Student: The target is a cupin domain-containing protein from Gaiella sp., possibly just one domain of it. Its sequence is: MSYKALDADEMNVTWGTFRMVRHELGGTAFGLNQIDFPPYKVGPEHDEMQSGQEEIYYCISGSGTLTIDGDPVELRPGRYILVSPDAKRHPEAGEDGMSFICAGGVPGGVYEPWVPPEE

The starting design, a 90-residue minibinder, is: GLTPSQQEAYEELQALAKAGDAYGFGNRLFEFEVENPEDFHSLMDDPEAERLAARAWHAIQNERPEAARQPQRRFLLRYVAHILERPARD

A model of the two together, with the target as the first chain:
């Protein structure tokens, strides 16, 4: 088959928090996790220097804060946040909790789309 | 004295750590937190325990369970110090 689809409630929840979406779907090109925090949960501060990954955070529901190098940045539905590998970051859920995704990959070469030859 | 929940959690966590089962260790620790929130809070007030748990959490976030094993083994030593070796209370 050329695809695999799962709803979030069909995925395993690891440590009460993680849905390992890439793993559950069997992807191999980039990391992607869904992370569910109850109200006011604070995640640990970390960087991605060992992995070398840049990451994009996106809030599915609820709201909270992603603190990046000490700067609190709101994480809410509709907002995308790109974080470089060297930045110290930690997430914190607001009063309604927060469900968010974190996608990661190692910065690579310049994207160069194929352009067919002109006639 | 130790409660059956504290002793049972230790034995299960120890077996998971010995087997190198990082995902299972974290799942069992989550169950301990749900069943024993005050004990878990007390344990996580230890900065070394918190740091080790954070390292293991980060390893799982990156799908590198092998990197969680050493932090989890060291975390279990903090569990012993803070949960099992506390003086008994009536």
């Amino acid at each position: 088959m050329s695809y695999k689809a799962l709803d979030a409630d069909e995925m395993n929840v690891t440590w009460g928090t993680f849905r390992m979406v890439r793993h559950e779907l069997g992807g191999t090109a980039f990391g992607l996790n869904q992370i569910d925090f109850p109200p006011y949960k604070v995640g640990p501060e970390h960087d991605e220097m060992q992995s070398g990954q840049e990451e994009i955070y996106y809030c599915i529901s609820g709201s909270g804060t992603l603190t990046i190098d000490g700067d609190p940045v709101e994480l809410r539905p509709g907002r995308y946040i790109l974080v470089s590998p060297d930045a110290k970051r930690h997430p914190e859920a607001g009063e309604d909790g927060m469900s968010f995704i974190c996608a990661g990959g190692v910065p690579g070469g310049v994207y160069e789309p194929w352009v067919p030859p002109e006639e | 004295g130790l409660t059956p929940s504290q002793q049972e959690a230790y034995e299960e966590l120890q077996a998971l750590a010995k087997a190198g089962d990082a995902y299972g260790f974290g799942n069992r620790l989550f169950e301990f937190e749900v069943e024993n929130p005050e004990d878990f809070h007390s344990l996580m007030d230890d900065p070394e325990a918190e740091r080790l748990a954070a390292r293991a959490w980060h390893a799982i976030q990156n799908e590198r369970p092998e990197a969680a094993r050493q932090p989890q083994r060291r975390f279990l030593l903090r569990y012993v110090a803070h949960i099992l070796e506390r003086p008994a209370r009536d």

Where do they meet?

Tutor: Binder helices 2 and 4 lie against target strands bearing F18, M20 and N33, and the loops around W15 and P44. All structures and outcomes here are computed, not measured.

Student: The first design has Y23->L, F30->H, F40->Y and A53->L. Y23 touches target T14, W15 and M20, F30 touches W15 and G16, and the others have no lasting contact.

Tutor: It is superior by the score, so all four carry forward. L23 keeps a backbone hydrogen bond to target W15 and reaches W114, while H30 retains the old contacts. No single mutation can take the credit.

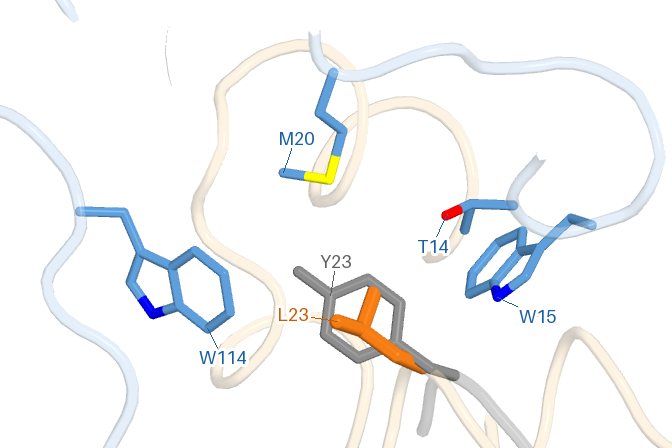
Y23->L near target T14, W15, M20 and W114, with old side chains gray, new ones orange and target residues blue. Only one of the repeated predictions is pictured each time, with dashes for its possible hydrogen bonds; the text counts only contacts that most of the models share.

Student: What about L23->H with P37->R? L23 meets target W15 and W114; P37 makes no contact.

Tutor: By the score, it is far inferior to the best design so far. Binder H23 loses target W114 and R37 gains nothing. The lost nonpolar contact may matter in this pose.

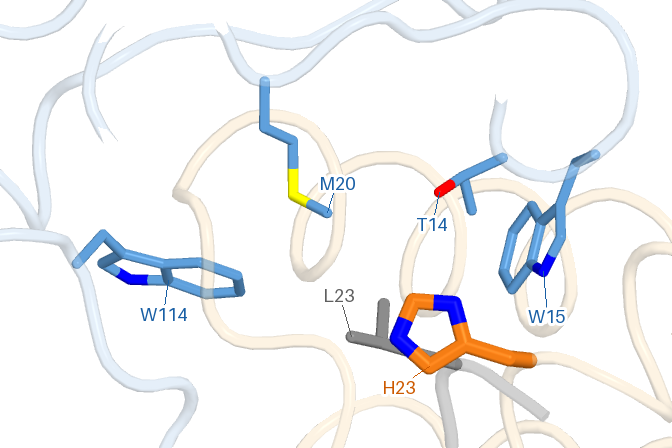
L23->H near target T14, W15, M20 and W114.

Student: And W57->F with E63->D? W57 lies against target F18, I35, F37 and P44. E63 touches M20, forms a salt bridge with R22 and hydrogen-bonds to Y111.

Tutor: Far inferior by the score, with no reliable placement. Both side chains shrink, so perhaps one underfills the hydrophobic patch or the other falls short of its partners.

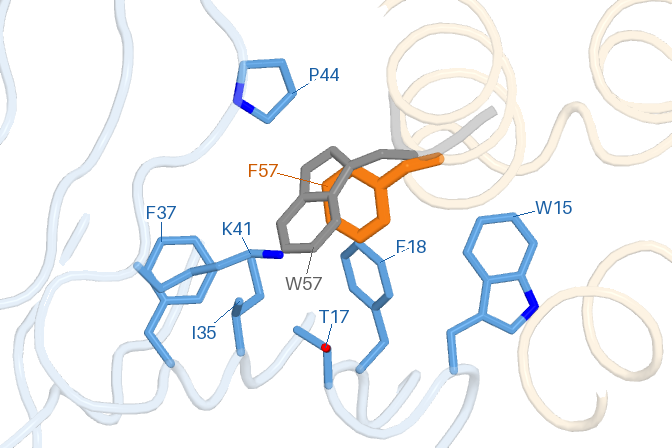
W57->F, overlaid on the earlier pose, among target W15, F18, I35, F37 and P44.

Student: How do E50->K and A56->V fare? E50 has no regular partner, and A56 rests against target W15.

Tutor: The score rates this far inferior, and the binding mode is uncertain. Branched valine may crowd the tryptophan, though the charge reversal could also contribute.

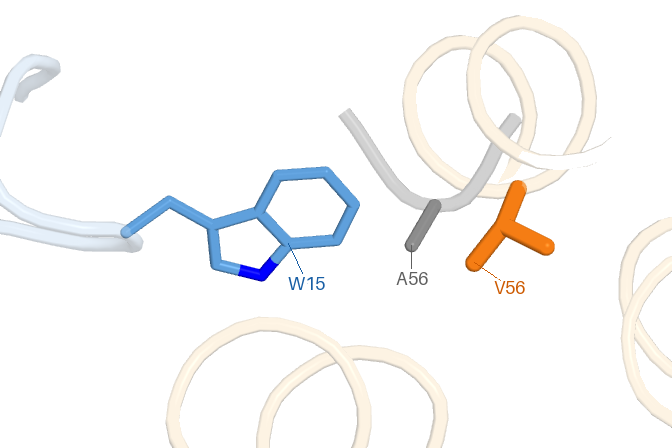
A56->V beside target W15.

Student: Take P37->R with A54->S. Of these, only A54 touches the target, at P44.

Tutor: The pair is far inferior by the score and yields no dependable pose. The contacts offer no clear explanation.

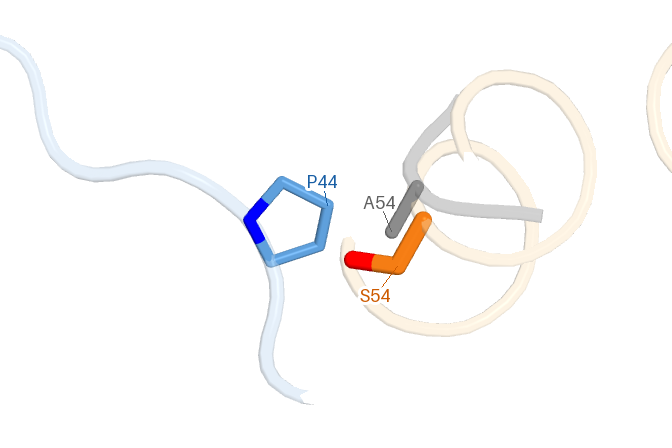
A54->S beside target P44.

Student: Suppose P37->R and A54->S come with H58->I. H58 touches target H46 and hydrogen-bonds to E48.

Tutor: That is superior by the score and becomes the best design so far. S54 still meets target P44, and I58 lies against P44 and H46. Only H58->I separates this from the previous design, so it makes the difference here. Nonpolar contact with those rings probably outweighs the lost hydrogen bond.

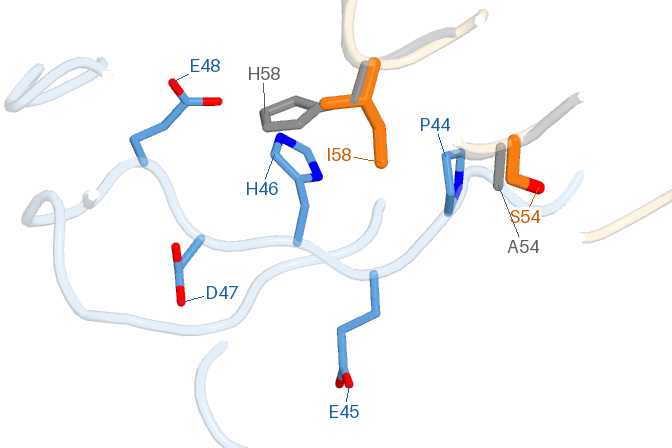
H58->I and A54->S along target P44 to E48.

Student: Next come L23->R, N27->M, E63->W and R64->I. L23 meets target W15 and W114, and E63 pairs with R22. N27 and R64 hydrogen-bond to the backbone of W15 and E112, respectively.

Tutor: The result is far inferior by the score, with no trustworthy pose. Three polar side chains give way to ones unable to make the same bonds, a likely cause.

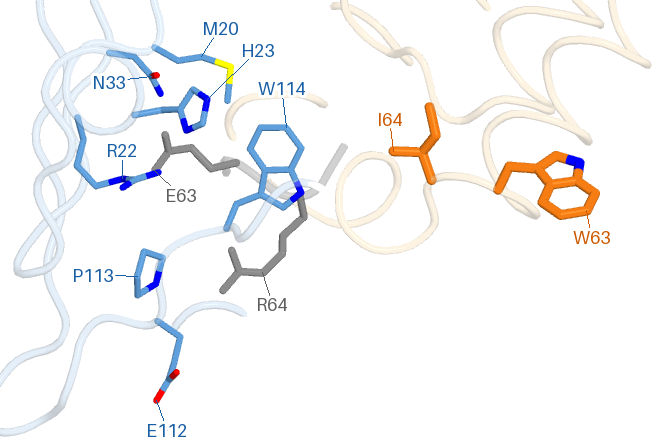
E63->W and R64->I, overlaid on the earlier pose, near target M20, R22, E112 and W114.

Student: What of L23->H, A56->V and I60->V? All three original residues contact target W15; L23 also reaches W114, and I60 reaches F18.

Tutor: Its placement is unresolved, and by the score it is far inferior. A56->V now features in two inferior designs, which suggests crowding without isolating it.

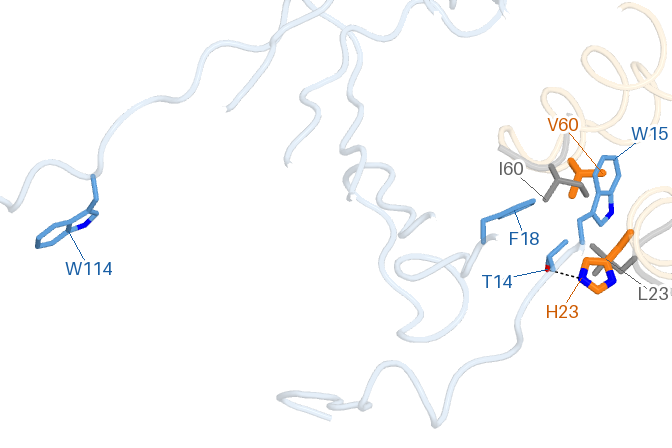
I60->V and L23->H near target T14, W15, F18 and W114.

Student: And I60->V with Y79->M? I60 touches target W15 and F18, while Y79 is off the interface.

Tutor: This one is superior by the score, and both mutations stay. The binder shifts: V60 meets target T14 and F18, N27 adds hydrogen bonds to the V13 and G16 backbone, H30 reaches P38, and L23 leaves W114. The smaller valine may permit this seating, though M79 could play a part.

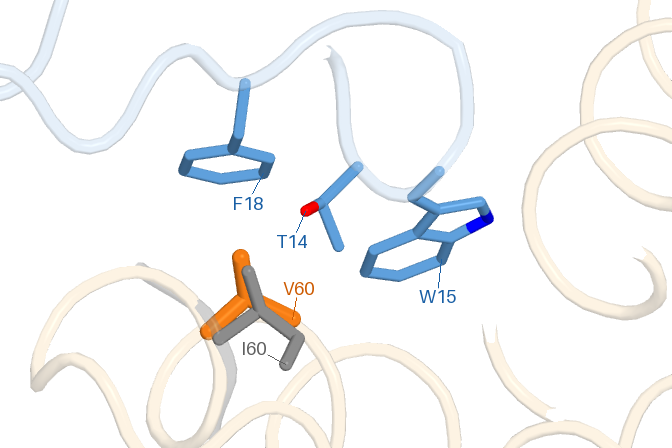
I60->V near target T14, W15 and F18.

Student: How about L23->R, N27->Q and A56->L? L23 grazes target V13 and T14, N27 bonds to the backbone of V13, W15 and G16, and A56 touches W15.

Tutor: They leave the design far inferior by the score, without a settled pose. Glutamine may be too long for those backbone bonds, or leucine too bulky beside the tryptophan.

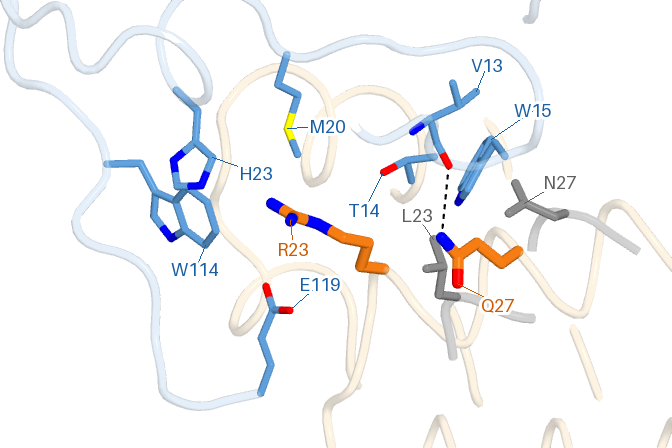
N27->Q and L23->R near target V13, T14, W15 and M20.

Student: Consider E33->K with L53->E. In the current pose, E33 hydrogen-bonds to target W15 and forms a salt bridge with K41, and L53 lies against W15 and P44.

Tutor: By the score, far inferior. The binder moves, and neither new residue holds a contact. Lysine would be expected to repel target K41, and glutamate suits those nonpolar rings poorly.

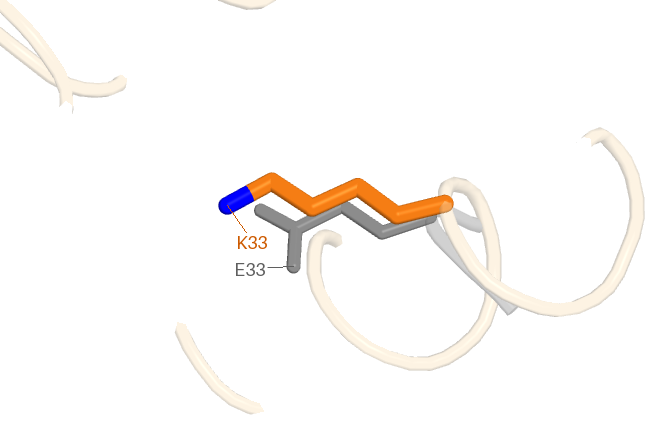
E33->K, with the old binder overlaid on the new pose and no target residue near enough to draw.

Student: What happens with R37->T and Y40->R? R37 leans on the target's Y40. The binder's Y40 touches target K41 and hydrogen-bonds to the V42 backbone.

Tutor: The design comes out far inferior by the score. Both positions lose contact, and several interactions revert to the earlier seating. Helix 3 therefore seems to help hold the shifted pose.

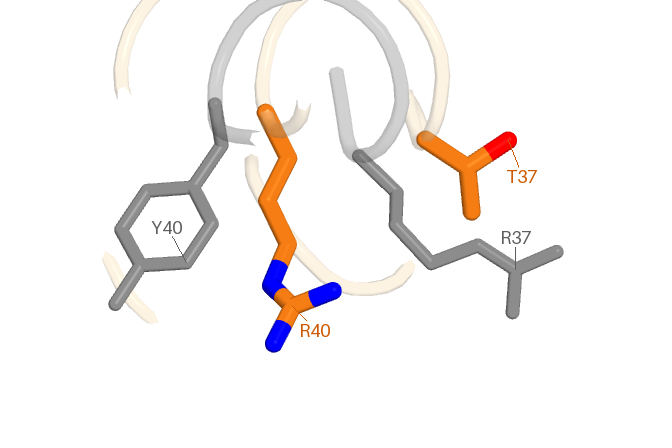
Y40->R and R37->T, with the old binder overlaid on the new pose and no target residue near enough to draw.

Student: And L23->H with P87->R? L23 only brushes target V13 and T14, and P87 has no target partner.

Tutor: It is superior by the score, making it the best design so far. Binder H23 brushes the same residues, R87 makes no contact, and H30 gains a hydrogen bond to target K41. Histidine may be acceptable now because there is no W114 contact left to lose, but the contacts hardly explain the gain.

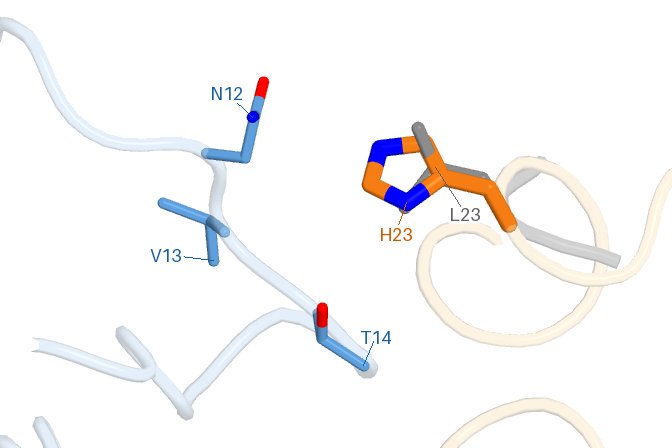
L23->H near target N12, V13 and T14.

Student: Then V34->Q with Y40->E? V34 skims target P38, and binder Y40 holds K41 and the V42 backbone.

Tutor: Far inferior by the score, and no convincing pose emerges. Glutamate might seem to suit target K41, but arginine also fared poorly at this position, so the tyrosine's ring and hydroxyl may matter more than charge.

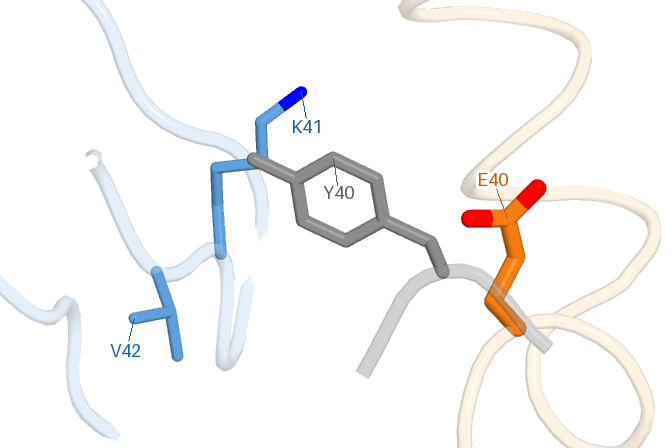
Y40->E, overlaid on the earlier pose, beside target K41 and V42.

Student: What about H41->W and M44->L? H41 touches target Y40 and V42 and hydrogen-bonds to that tyrosine's backbone; M44 touches target P44.

Tutor: The score finds it far inferior, with the placement in doubt. Bulky tryptophan or branched leucine may fit this loop less well.

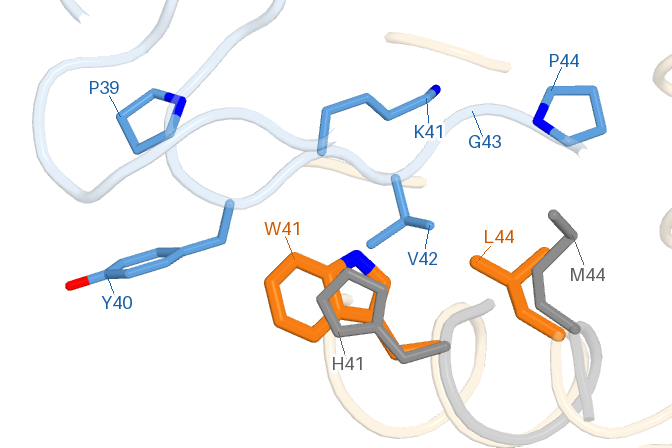
H41->W and M44->L, overlaid on the earlier pose, along target P39 to P44.

Student: And N27->Q, E33->D and E63->V? N27 bonds to the backbone around target W15, E33 to W15 and K41, and E63 to R22 and Y111.

Tutor: This is far inferior by the score, and its pose is unreliable. Two mutations keep the chemistry but alter the reach, and valine removes a charge, so any of these polar anchors could be disrupted.

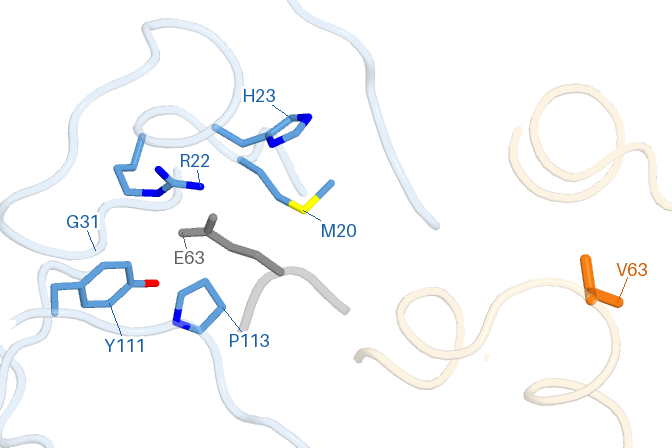
E63->V, overlaid on the earlier pose, near target M20, R22 and Y111.

Student: Which design is best overall?

Tutor: The one that adds L23->H and P87->R. It is far superior to the start by the score, with a confidently predicted interface. Its sequence is: GLTPSQQEAYEELQALAKAGDAHGFGNRLHEFEVENREDYHSLMDDPEAERLLSRAWIAVQNERPEAARQPQRRFLLRMVAHILERRARD

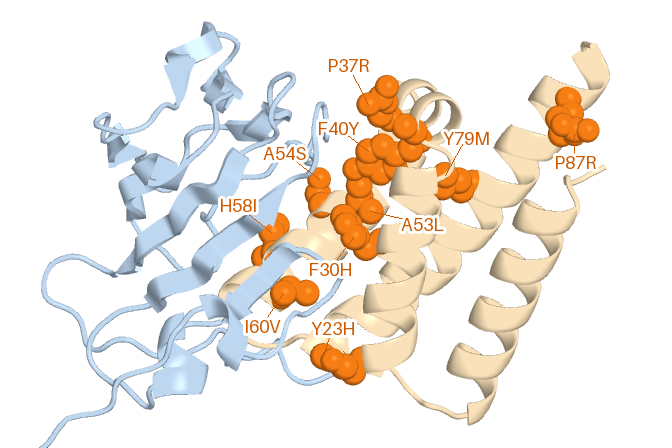
The final complex, with the target pale blue, the binder pale orange and side chains that differ from the start as orange spheres.

Student: So what does this target want?

Tutor: The predictions favor a nonpolar core on helix 4: large W57 against target F18, F37 and P44, small A56 and aliphatic L53 against W15, V60 against F18, and I58 against H46.

Around that core, they favor polar side chains of the right length: N27 for the backbone near target W15, H30 and E33 for K41, Q61 for H46 and E55, and E63 for R22 and Y111. Binder R37, Y40, H41 and M44 support the target loop from Y40 to P44.

They disfavor bulk at binder position 56, a smaller ring at 57, charge at 40 or 53, and altered reach or charge at 27, 33 and 63. Those mutations all came in combinations, so each warning remains an inference.